The target was the putative pre-16S rRNA nuclease of Bacteroides thetaiotaomicron.

Target sequence: MSRIVAIDYGRKRTGIAVSDTLQLIANGLTTVPTHELLNFIGGYVAKEPVERIIIGLPKQMNNEASENMKNIEPFVRSLKKRFPELPVEYVDERFTSVLAHRTMLEAGLKKKDRQNKALVDEISATIILQTYLESKRF

Starting nanobody, numbered sequentially along the chain: EVQLVESGGGLVQPGGSLTLSCAASGFTFILYQLAWYRQAPGKKRELVAFINIIGIATYMDSVKGRFTISRDNAKNSVYLQMNSLRAEDTAVYYCAAIPIRSLDTSWGQGTLVTVSS

In silico complex, binder last:
């Protein structure tokens, strides 16, 4: 087995999470400016064994979701052109971001940490990946 | 700094149950994923159960359906409920804290679980 990379694609910022090589544990890796995303992924894939990239889909039935999808598709085309052997899969993220935010509030995370957008993005990407890993194991 | 203190280990007969507890301090608990690992004599340490920051759990196949991991963010604690115990579950069990932003794992000292007639 090798790593799975999860991308919580955003217009300005993108959160990234990675699994271990046994695909049991998801961890936040970093948040990057979205215009740097392709180069970041390319560098990571060159150095680490990556089996698959998963990308969270925007919420359905939402105009903002439609606009973000228009930005995601060119990125995925560029990624597949650069790495034609690397599968890219979309996953539903409708509830994972809401759950991440709620968990931070319920656990008493301080306001400054909840307002740290990079931290929130990494948590969202980690939840997307962990949910994917659990579904794969059944 | 990071402190993890396991408790609840002991001797139990096959088919029995134990609950392991791990009290955590010295870090922002919600920013850490929690896990239980075990190490049997002469074997490498292996992941048993993992729980992410929102409470979604993952289990090794050999314990799925028998063990349940849970976390209590208000008490900074993680638990492992072990049911239908078997001799092969005999091991030192370690609590682990895994920060969401790195792969650096912090470990407890371990608690021994012995499953024997």

Nothing was measured in a laboratory; every structure and outcome was computed.

The first step, I53H+S102N, altered the binder's CDR2 and CDR3 loops. The starting design could not be placed reliably on the target, so neither old residue had assignable contacts. For this variant, binding was expected to be as poor as before. Its placement was still uncertain, and the starting design remained the baseline, the best design so far, on which the next step was built.

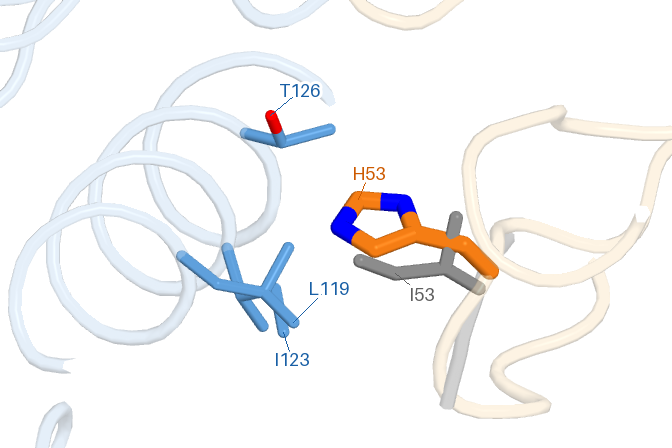
I53H is shown with the old binder laid onto the new pose, the old side chain in gray, the new one in orange, and target Leu119, Ile123 and Thr126 in blue. Each close-up shows one of several predicted models, with close polar atoms joined by dashes; a bond that most other predictions lack is treated as absent in the text.

Step two, I56L+I100F, replaced one isoleucine in each of those loops, again with no known partners. With these replacements, affinity was predicted to increase, and the variant became the baseline. A definite pose emerged, with binder Leu56 against target Gln130 and binder Phe100 against target Gly28, Leu119, Glu122, Ile123 and Thr126. The broad ring plausibly anchored CDR3 on this largely helical patch, although the two replacements were not tested separately.

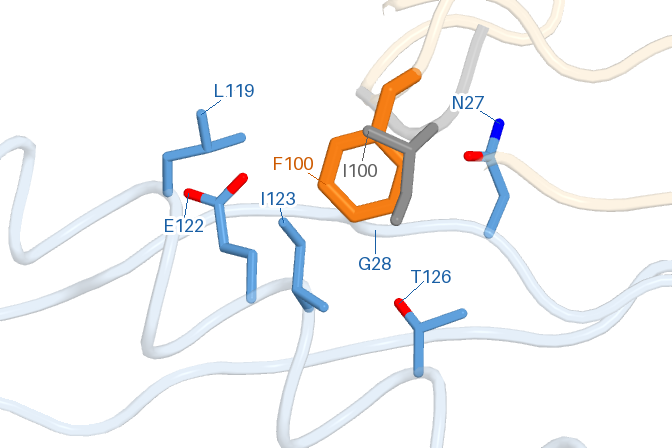
I100F is shown with target Asn27, Gly28, Leu119, Glu122, Ile123 and Thr126.

Step three, Q33Y+F100A, removed that ring and replaced CDR1's Gln33, which hydrogen-bonded to target Asn27. The complex was predicted to form far less readily. No reliable pose remained, perhaps because alanine could not cover the patch or because tyrosine was too bulky at position 33.

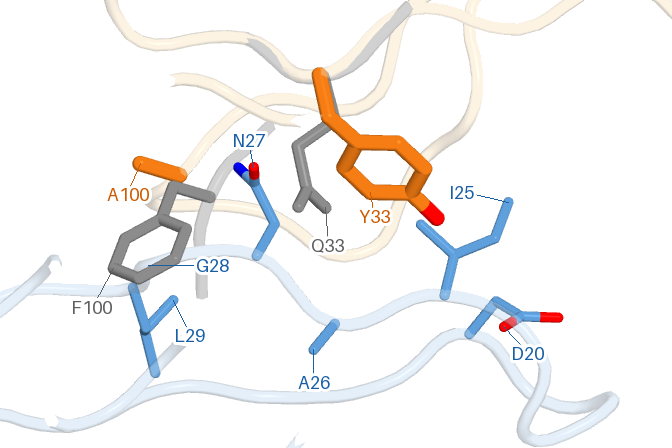
Q33Y+F100A is shown near target Ile25, Ala26, Asn27 and Gly28, with the old binder laid onto the new pose.

Step four, L103F, changed a CDR3 leucine that only grazed target Arg3 and Asn27. For this variant, binding was expected to be far stronger than the baseline's. Binder Phe103 lay against target Val18, Ser19, Asp20, Ile25 and Asn27, probably filling a surface that leucine could not span. Binder Met60 also reached target Leu24, while polar links to target Gln130 and Arg137 were lost. The baseline now carried I56L+I100F+L103F.

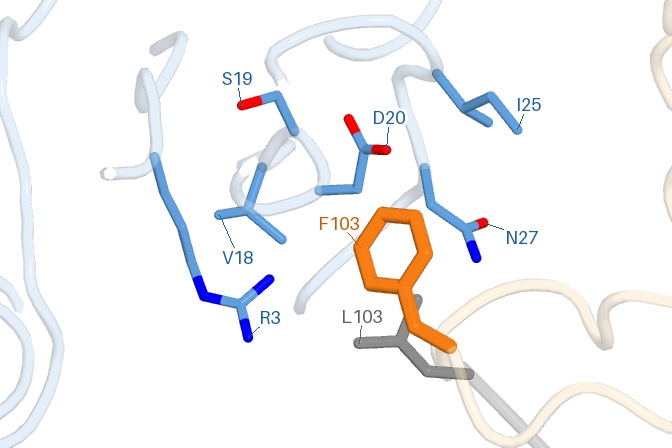
L103F is shown with target Arg3, Val18, Ser19, Asp20, Ile25 and Asn27.

Step five, I30Q+F100N, put amides in place of CDR1's Ile30, which had no consistent partner, and the ring on the helical patch. Affinity was predicted to fall sharply. Binder Gln30 touched target Leu109, and binder Asn100 hydrogen-bonded to target Glu122. One polar bond was probably a poor exchange for the ring's broad packing, though I30Q may have contributed.

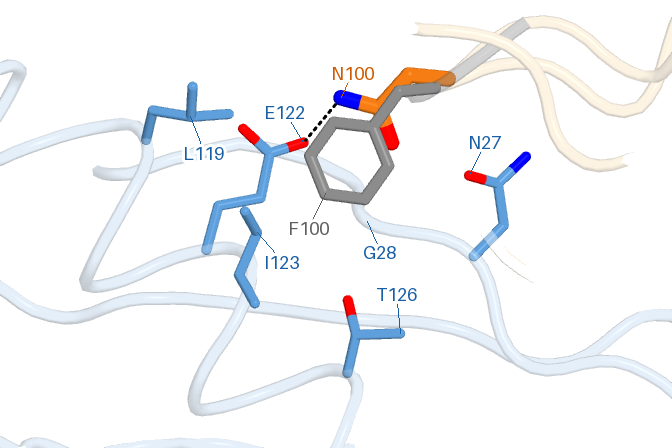
F100N is shown with target Gly28, Leu119, Glu122 and Ile123.

Step six, I54M, lengthened a CDR2 side chain that rested on target Ile127. The complex was predicted to form slightly less readily. Methionine kept that contact and added target Thr103 and Ile123, but CDR3 lost packing against target Thr126 and Glu122. The longer side chain may have gained its contacts at the neighboring loop's expense, and it was not retained.

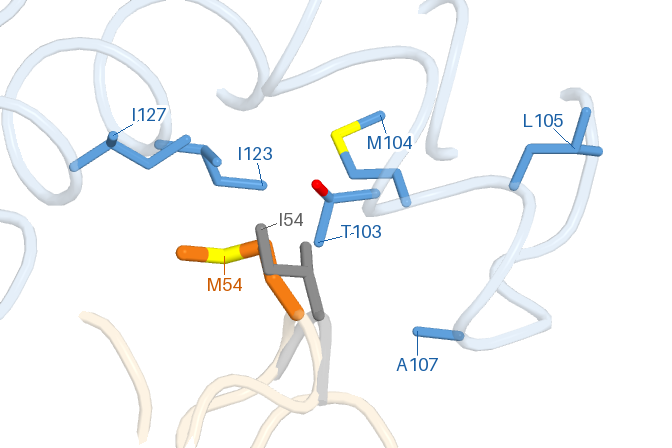
I54M is shown with target Thr103, Met104, Ile123 and Ile127.

Step seven was F50S+R101S. In CDR2, Phe50 touched target Ile25 and Gln130; in CDR3, Arg101 formed a salt bridge with target Glu122 and bonded through its backbone to target Asn27. Binding was expected to be far weaker than the baseline's. Binder Ser50 scarcely reached target Ile25, while binder Ser101 hydrogen-bonded to target Asn27, Gly28 and Glu122. Lost nonpolar packing, lost charge pairing or both could have been responsible.

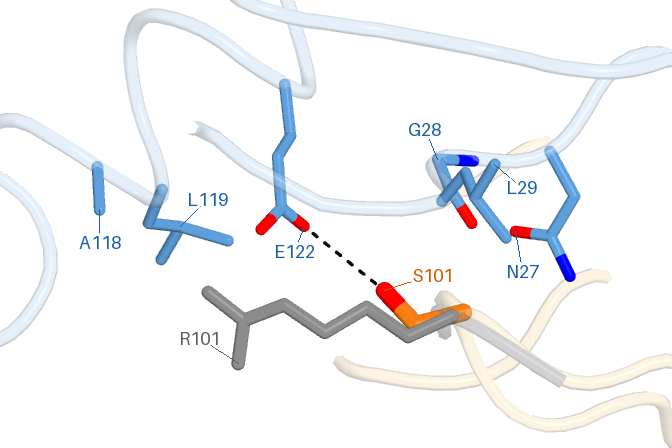
R101S is shown with target Asn27, Gly28 and Glu122.

Step eight, F100V+F103L, exchanged both CDR3 rings, one on the helical patch and one beside target Val18 and Ile25, for smaller aliphatic groups. Affinity was predicted to decrease greatly. The binder could no longer be placed with confidence, suggesting that hydrophobic character without the rings' size and shape was insufficient.

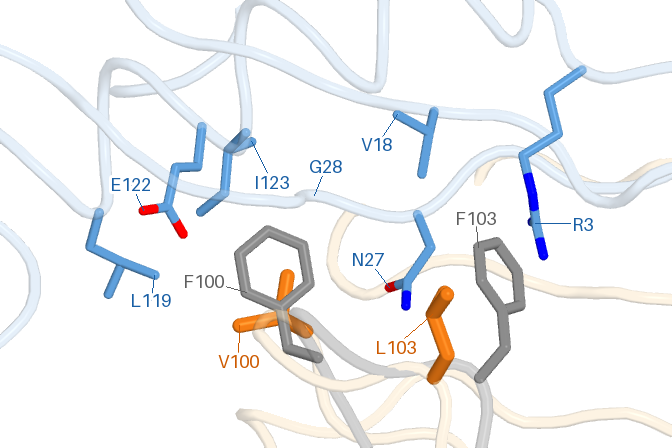
F100V+F103L is shown with target Val18, Asn27, Leu119 and Ile123.

Step nine, P99T, replaced a CDR3 proline whose backbone hydrogen-bonded to target Asn27. After this replacement, the complex was predicted to form less readily. Threonine preserved the bond, but the adjacent binder Phe100 lost contact with target Ile123 and Thr126. Proline restricts backbone rotation, so it may have served to hold its neighbor in position.

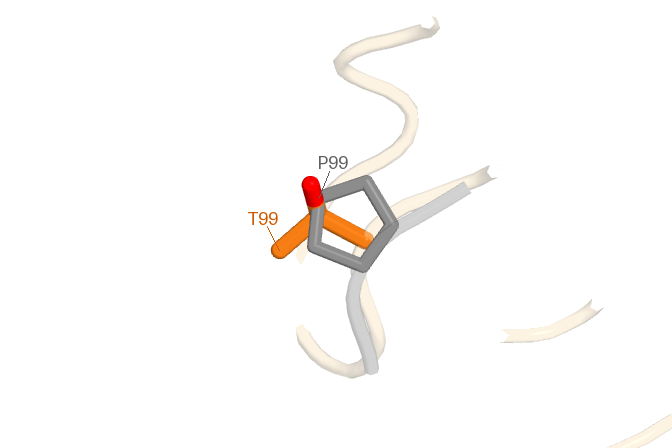
P99T is shown, with no target residue near enough to be drawn.

Step ten, I54A+F100A, trimmed the side chains resting on target Ile127 and on the helical patch. For this variant, binding was expected to be weaker than the baseline's. The pose shifted: binder Ala54 met target Leu99 and Arg102, while binder Ala100 merely brushed target Asn27. With two nonpolar supports gone, the binder apparently settled into a less favorable arrangement.

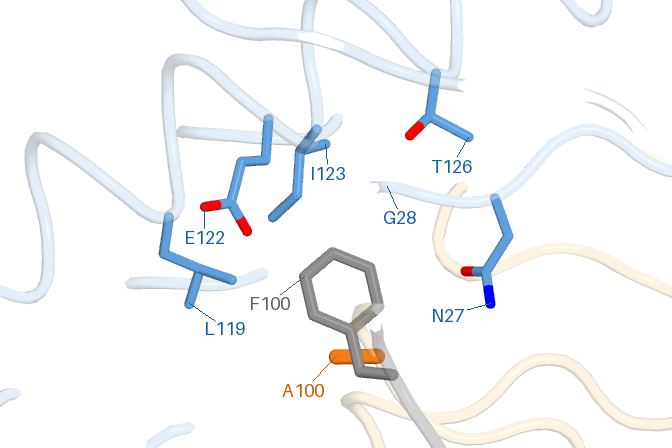
F100A is shown with target Asn27, Leu119, Glu122 and Ile123.

Step eleven, L56I+F100V, reverted binder Leu56, by now without a steady partner, and substituted valine for the ring on the helical patch. Affinity was predicted to drop steeply. Binder Ile56 grazed target Gln130, and binder Val100 made only a backbone hydrogen bond to target Gly28. Valine was probably too short to reach across the patch, although its effect was not isolated.

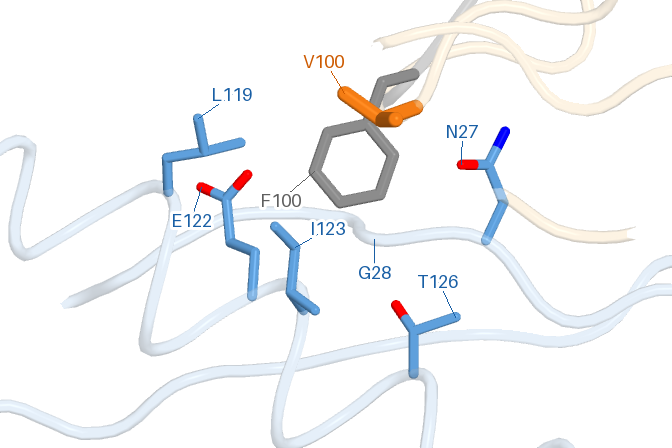
F100V is shown with target Gly28, Leu119, Glu122 and Ile123.

Step twelve, L56F+R101L, enlarged the same unengaged leucine and removed the arginine paired with target Glu122. The complex was predicted to form less readily. Binder Phe56 lay against target Gln130 and Glu134, which lost their packing with binder Phe50 and Thr58. Binder Leu101 kept the backbone bond and touched target Gly28, Leu29 and Glu122. The added packing seemingly did not repay the missing salt bridge and displaced contacts.

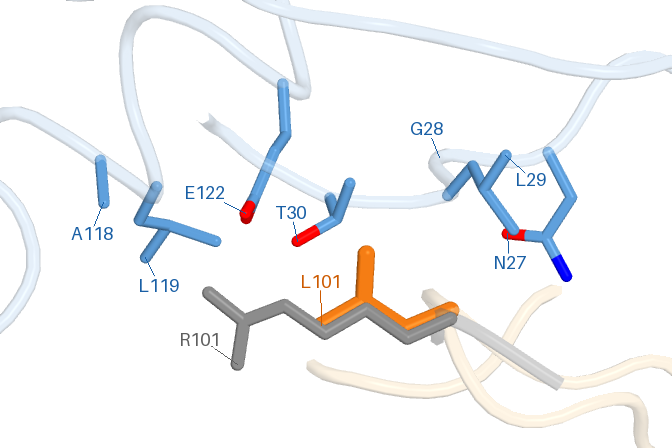
R101L is shown with target Asn27, Gly28, Leu29 and Glu122.

Step thirteen, T58N+F100M, changed CDR2's Thr58, which hydrogen-bonded to target Glu134, along with the ring on the helical patch. Binding was expected to be much weaker than the baseline's. Binder Asn58 hydrogen-bonded to target Leu24, Glu134 and Arg137, but binder Met100 covered only target Glu122 and Ile123. A flexible chain may have been a poor substitute for a flat ring, even with extra polar bonds elsewhere, but either replacement could have been costly.

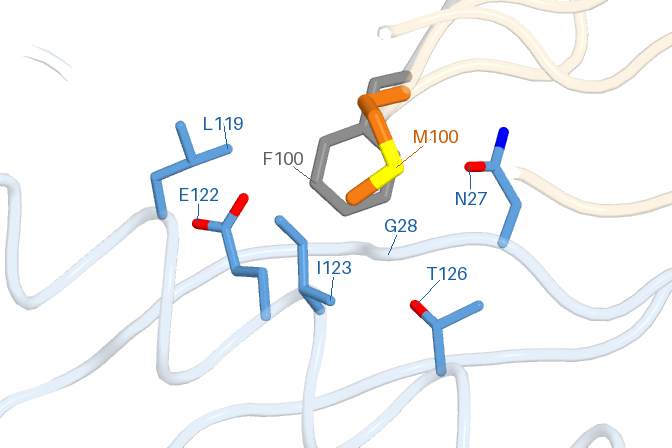
F100M is shown with target Leu119, Glu122, Ile123 and Thr126.

Step fourteen, L56F+R101H, again replaced the unengaged leucine and the arginine bridged to target Glu122. With this pair, affinity was predicted to decrease greatly. The binder moved, bringing its Phe56 onto target Phe95, while its His101 touched target Gly28 and hydrogen-bonded to target Glu122. Histidine is shorter than arginine and mostly uncharged, so it probably could not stand in for the salt bridge; the shift may also have mattered.

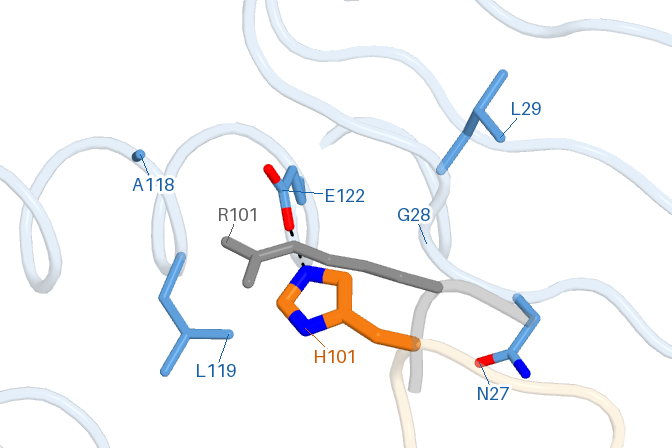
R101H is shown with target Asn27, Gly28 and Glu122.

Step fifteen, F103I, replaced only the ring lying on target Val18, Ser19, Asp20, Ile25 and Asn27. The complex was predicted to form far less readily. Isoleucine made just a glancing contact with target Arg3. Together with the earlier leucine, this suggested that the site needed a broad, flat side chain.

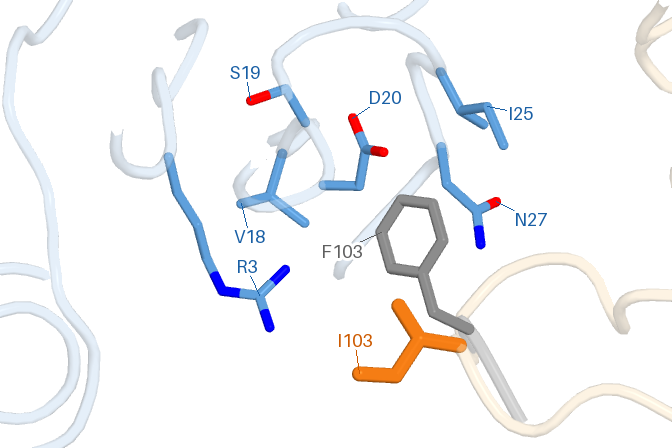
F103I is shown with target Arg3, Val18, Asp20 and Ile25.

Step sixteen, Q33Y+F100I, replaced the glutamine now bonded to the backbone of target Ala26, together with the ring on the helical patch. Binding was expected to be far weaker than the baseline's. As in step three, no dependable pose emerged. Several other variants lacking binder Phe100 had kept one, so tyrosine may have added crowding at position 33.

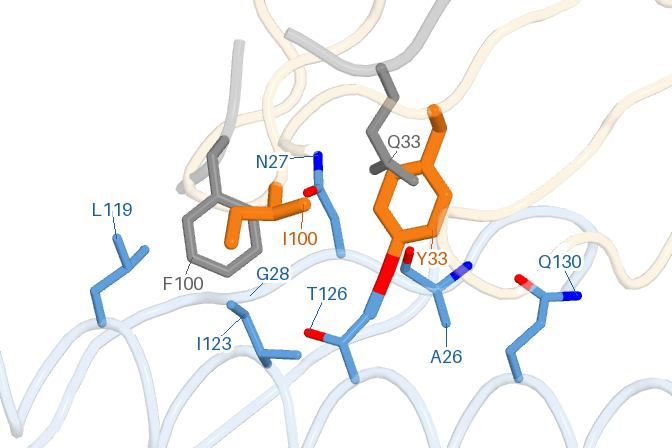
Q33Y+F100I is shown with target Ala26, Asn27, Leu119 and Ile123.

Step seventeen, F100Y, added a hydroxyl to the ring that touched target Asn27, Gly28, Leu119, Glu122, Ile123 and Thr126. Affinity was predicted to decrease. Tyrosine hydrogen-bonded to target Glu122 but packed against only that residue and target Leu119, and binder Arg101 lost its backbone bond to target Asn27. Accommodating the hydroxyl probably drew the ring out of its seat.

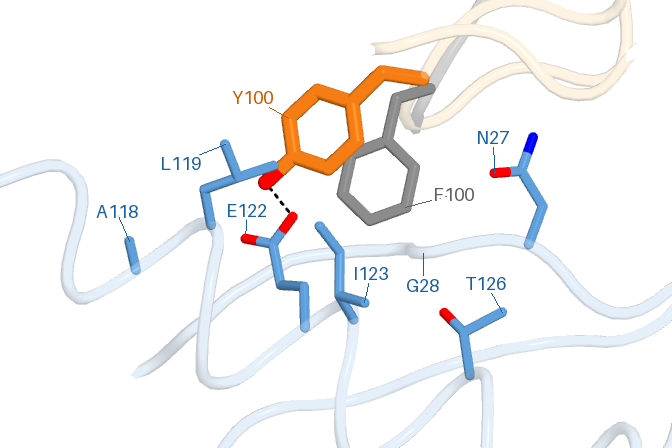
F100Y is shown with target Asn27, Leu119, Glu122 and Ile123.

Step eighteen, Q33N+I54V, still built on the baseline from step four, shortened the residues contacting target Ala26 and Ile127 by one carbon each. The complex was predicted to form more readily, and both replacements were kept. Binder Asn33 hydrogen-bonded to target Asn27, and binder Val54 nestled against target Thr103, Met104 and Ile123. Binder Thr58 gained contacts with target Gln130 and Arg137, while some packing elsewhere was lost. The shorter side chains may have allowed a better fit, but neither could be credited alone.

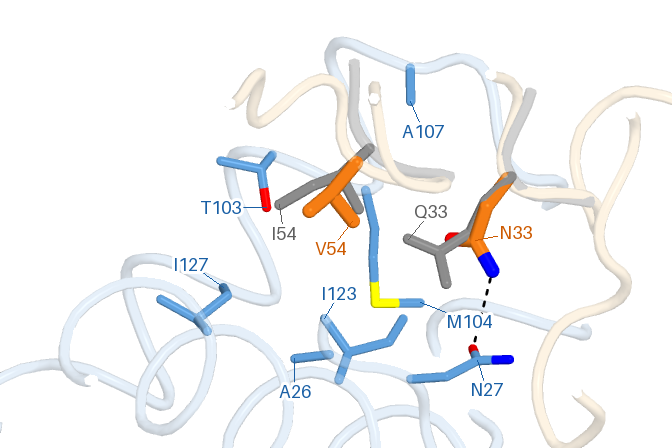
Q33N+I54V is shown with target Ala26, Asn27, Thr103, Met104, Ile123 and Ile127.

The best design overall carried Q33N+I54V+I56L+I100F+L103F. It had a confidently modelled interface and was predicted to bind far better than the starting nanobody.

Final sequence: EVQLVESGGGLVQPGGSLTLSCAASGFTFILYNLAWYRQAPGKKRELVAFINIVGLATYMDSVKGRFTISRDNAKNSVYLQMNSLRAEDTAVYYCAAIPFRSFDTSWGQGTLVTVSS

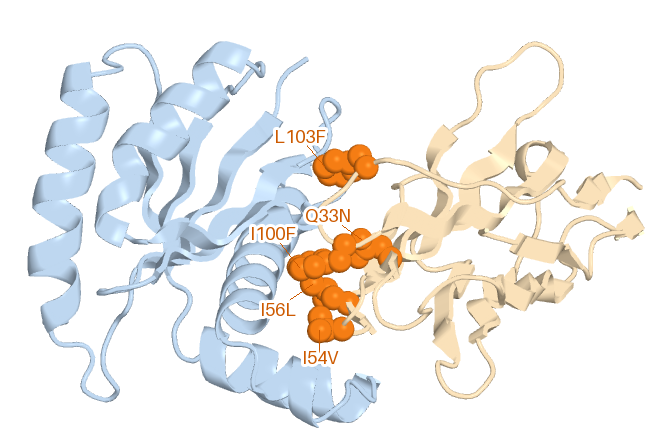
The whole final complex is shown with the target in pale blue, the binder in pale orange, and side chains that differ from the start as orange spheres.

Against this target, the predictions favored a CDR3 with two phenylalanines: Phe100 on target Gly28, Leu119, Glu122 and Ile123, and Phe103 on target Val18, Ser19, Asp20, Ile25 and Asn27. They also favored proline at binder position 99 and, on the evidence of paired replacements only, arginine at 101 opposite target Glu122. The backbone at binder positions 99, 101 and 102 hydrogen-bonded to target Asn27. Around this core, the preferred design combined a short amide at binder position 33 with a compact nonpolar group at 54, while its Phe50 covered target Ile25 and its Thr58 bonded to target Glu134 and Arg137.

The predictions disfavored leucine or isoleucine at binder position 103 and every variant that gave up Phe100, even for tyrosine. Variants with tyrosine at 33 or without arginine at 101 also fared worse, as did methionine at 54 by a small margin. Extra contacts elsewhere never made up for losing either CDR3 ring.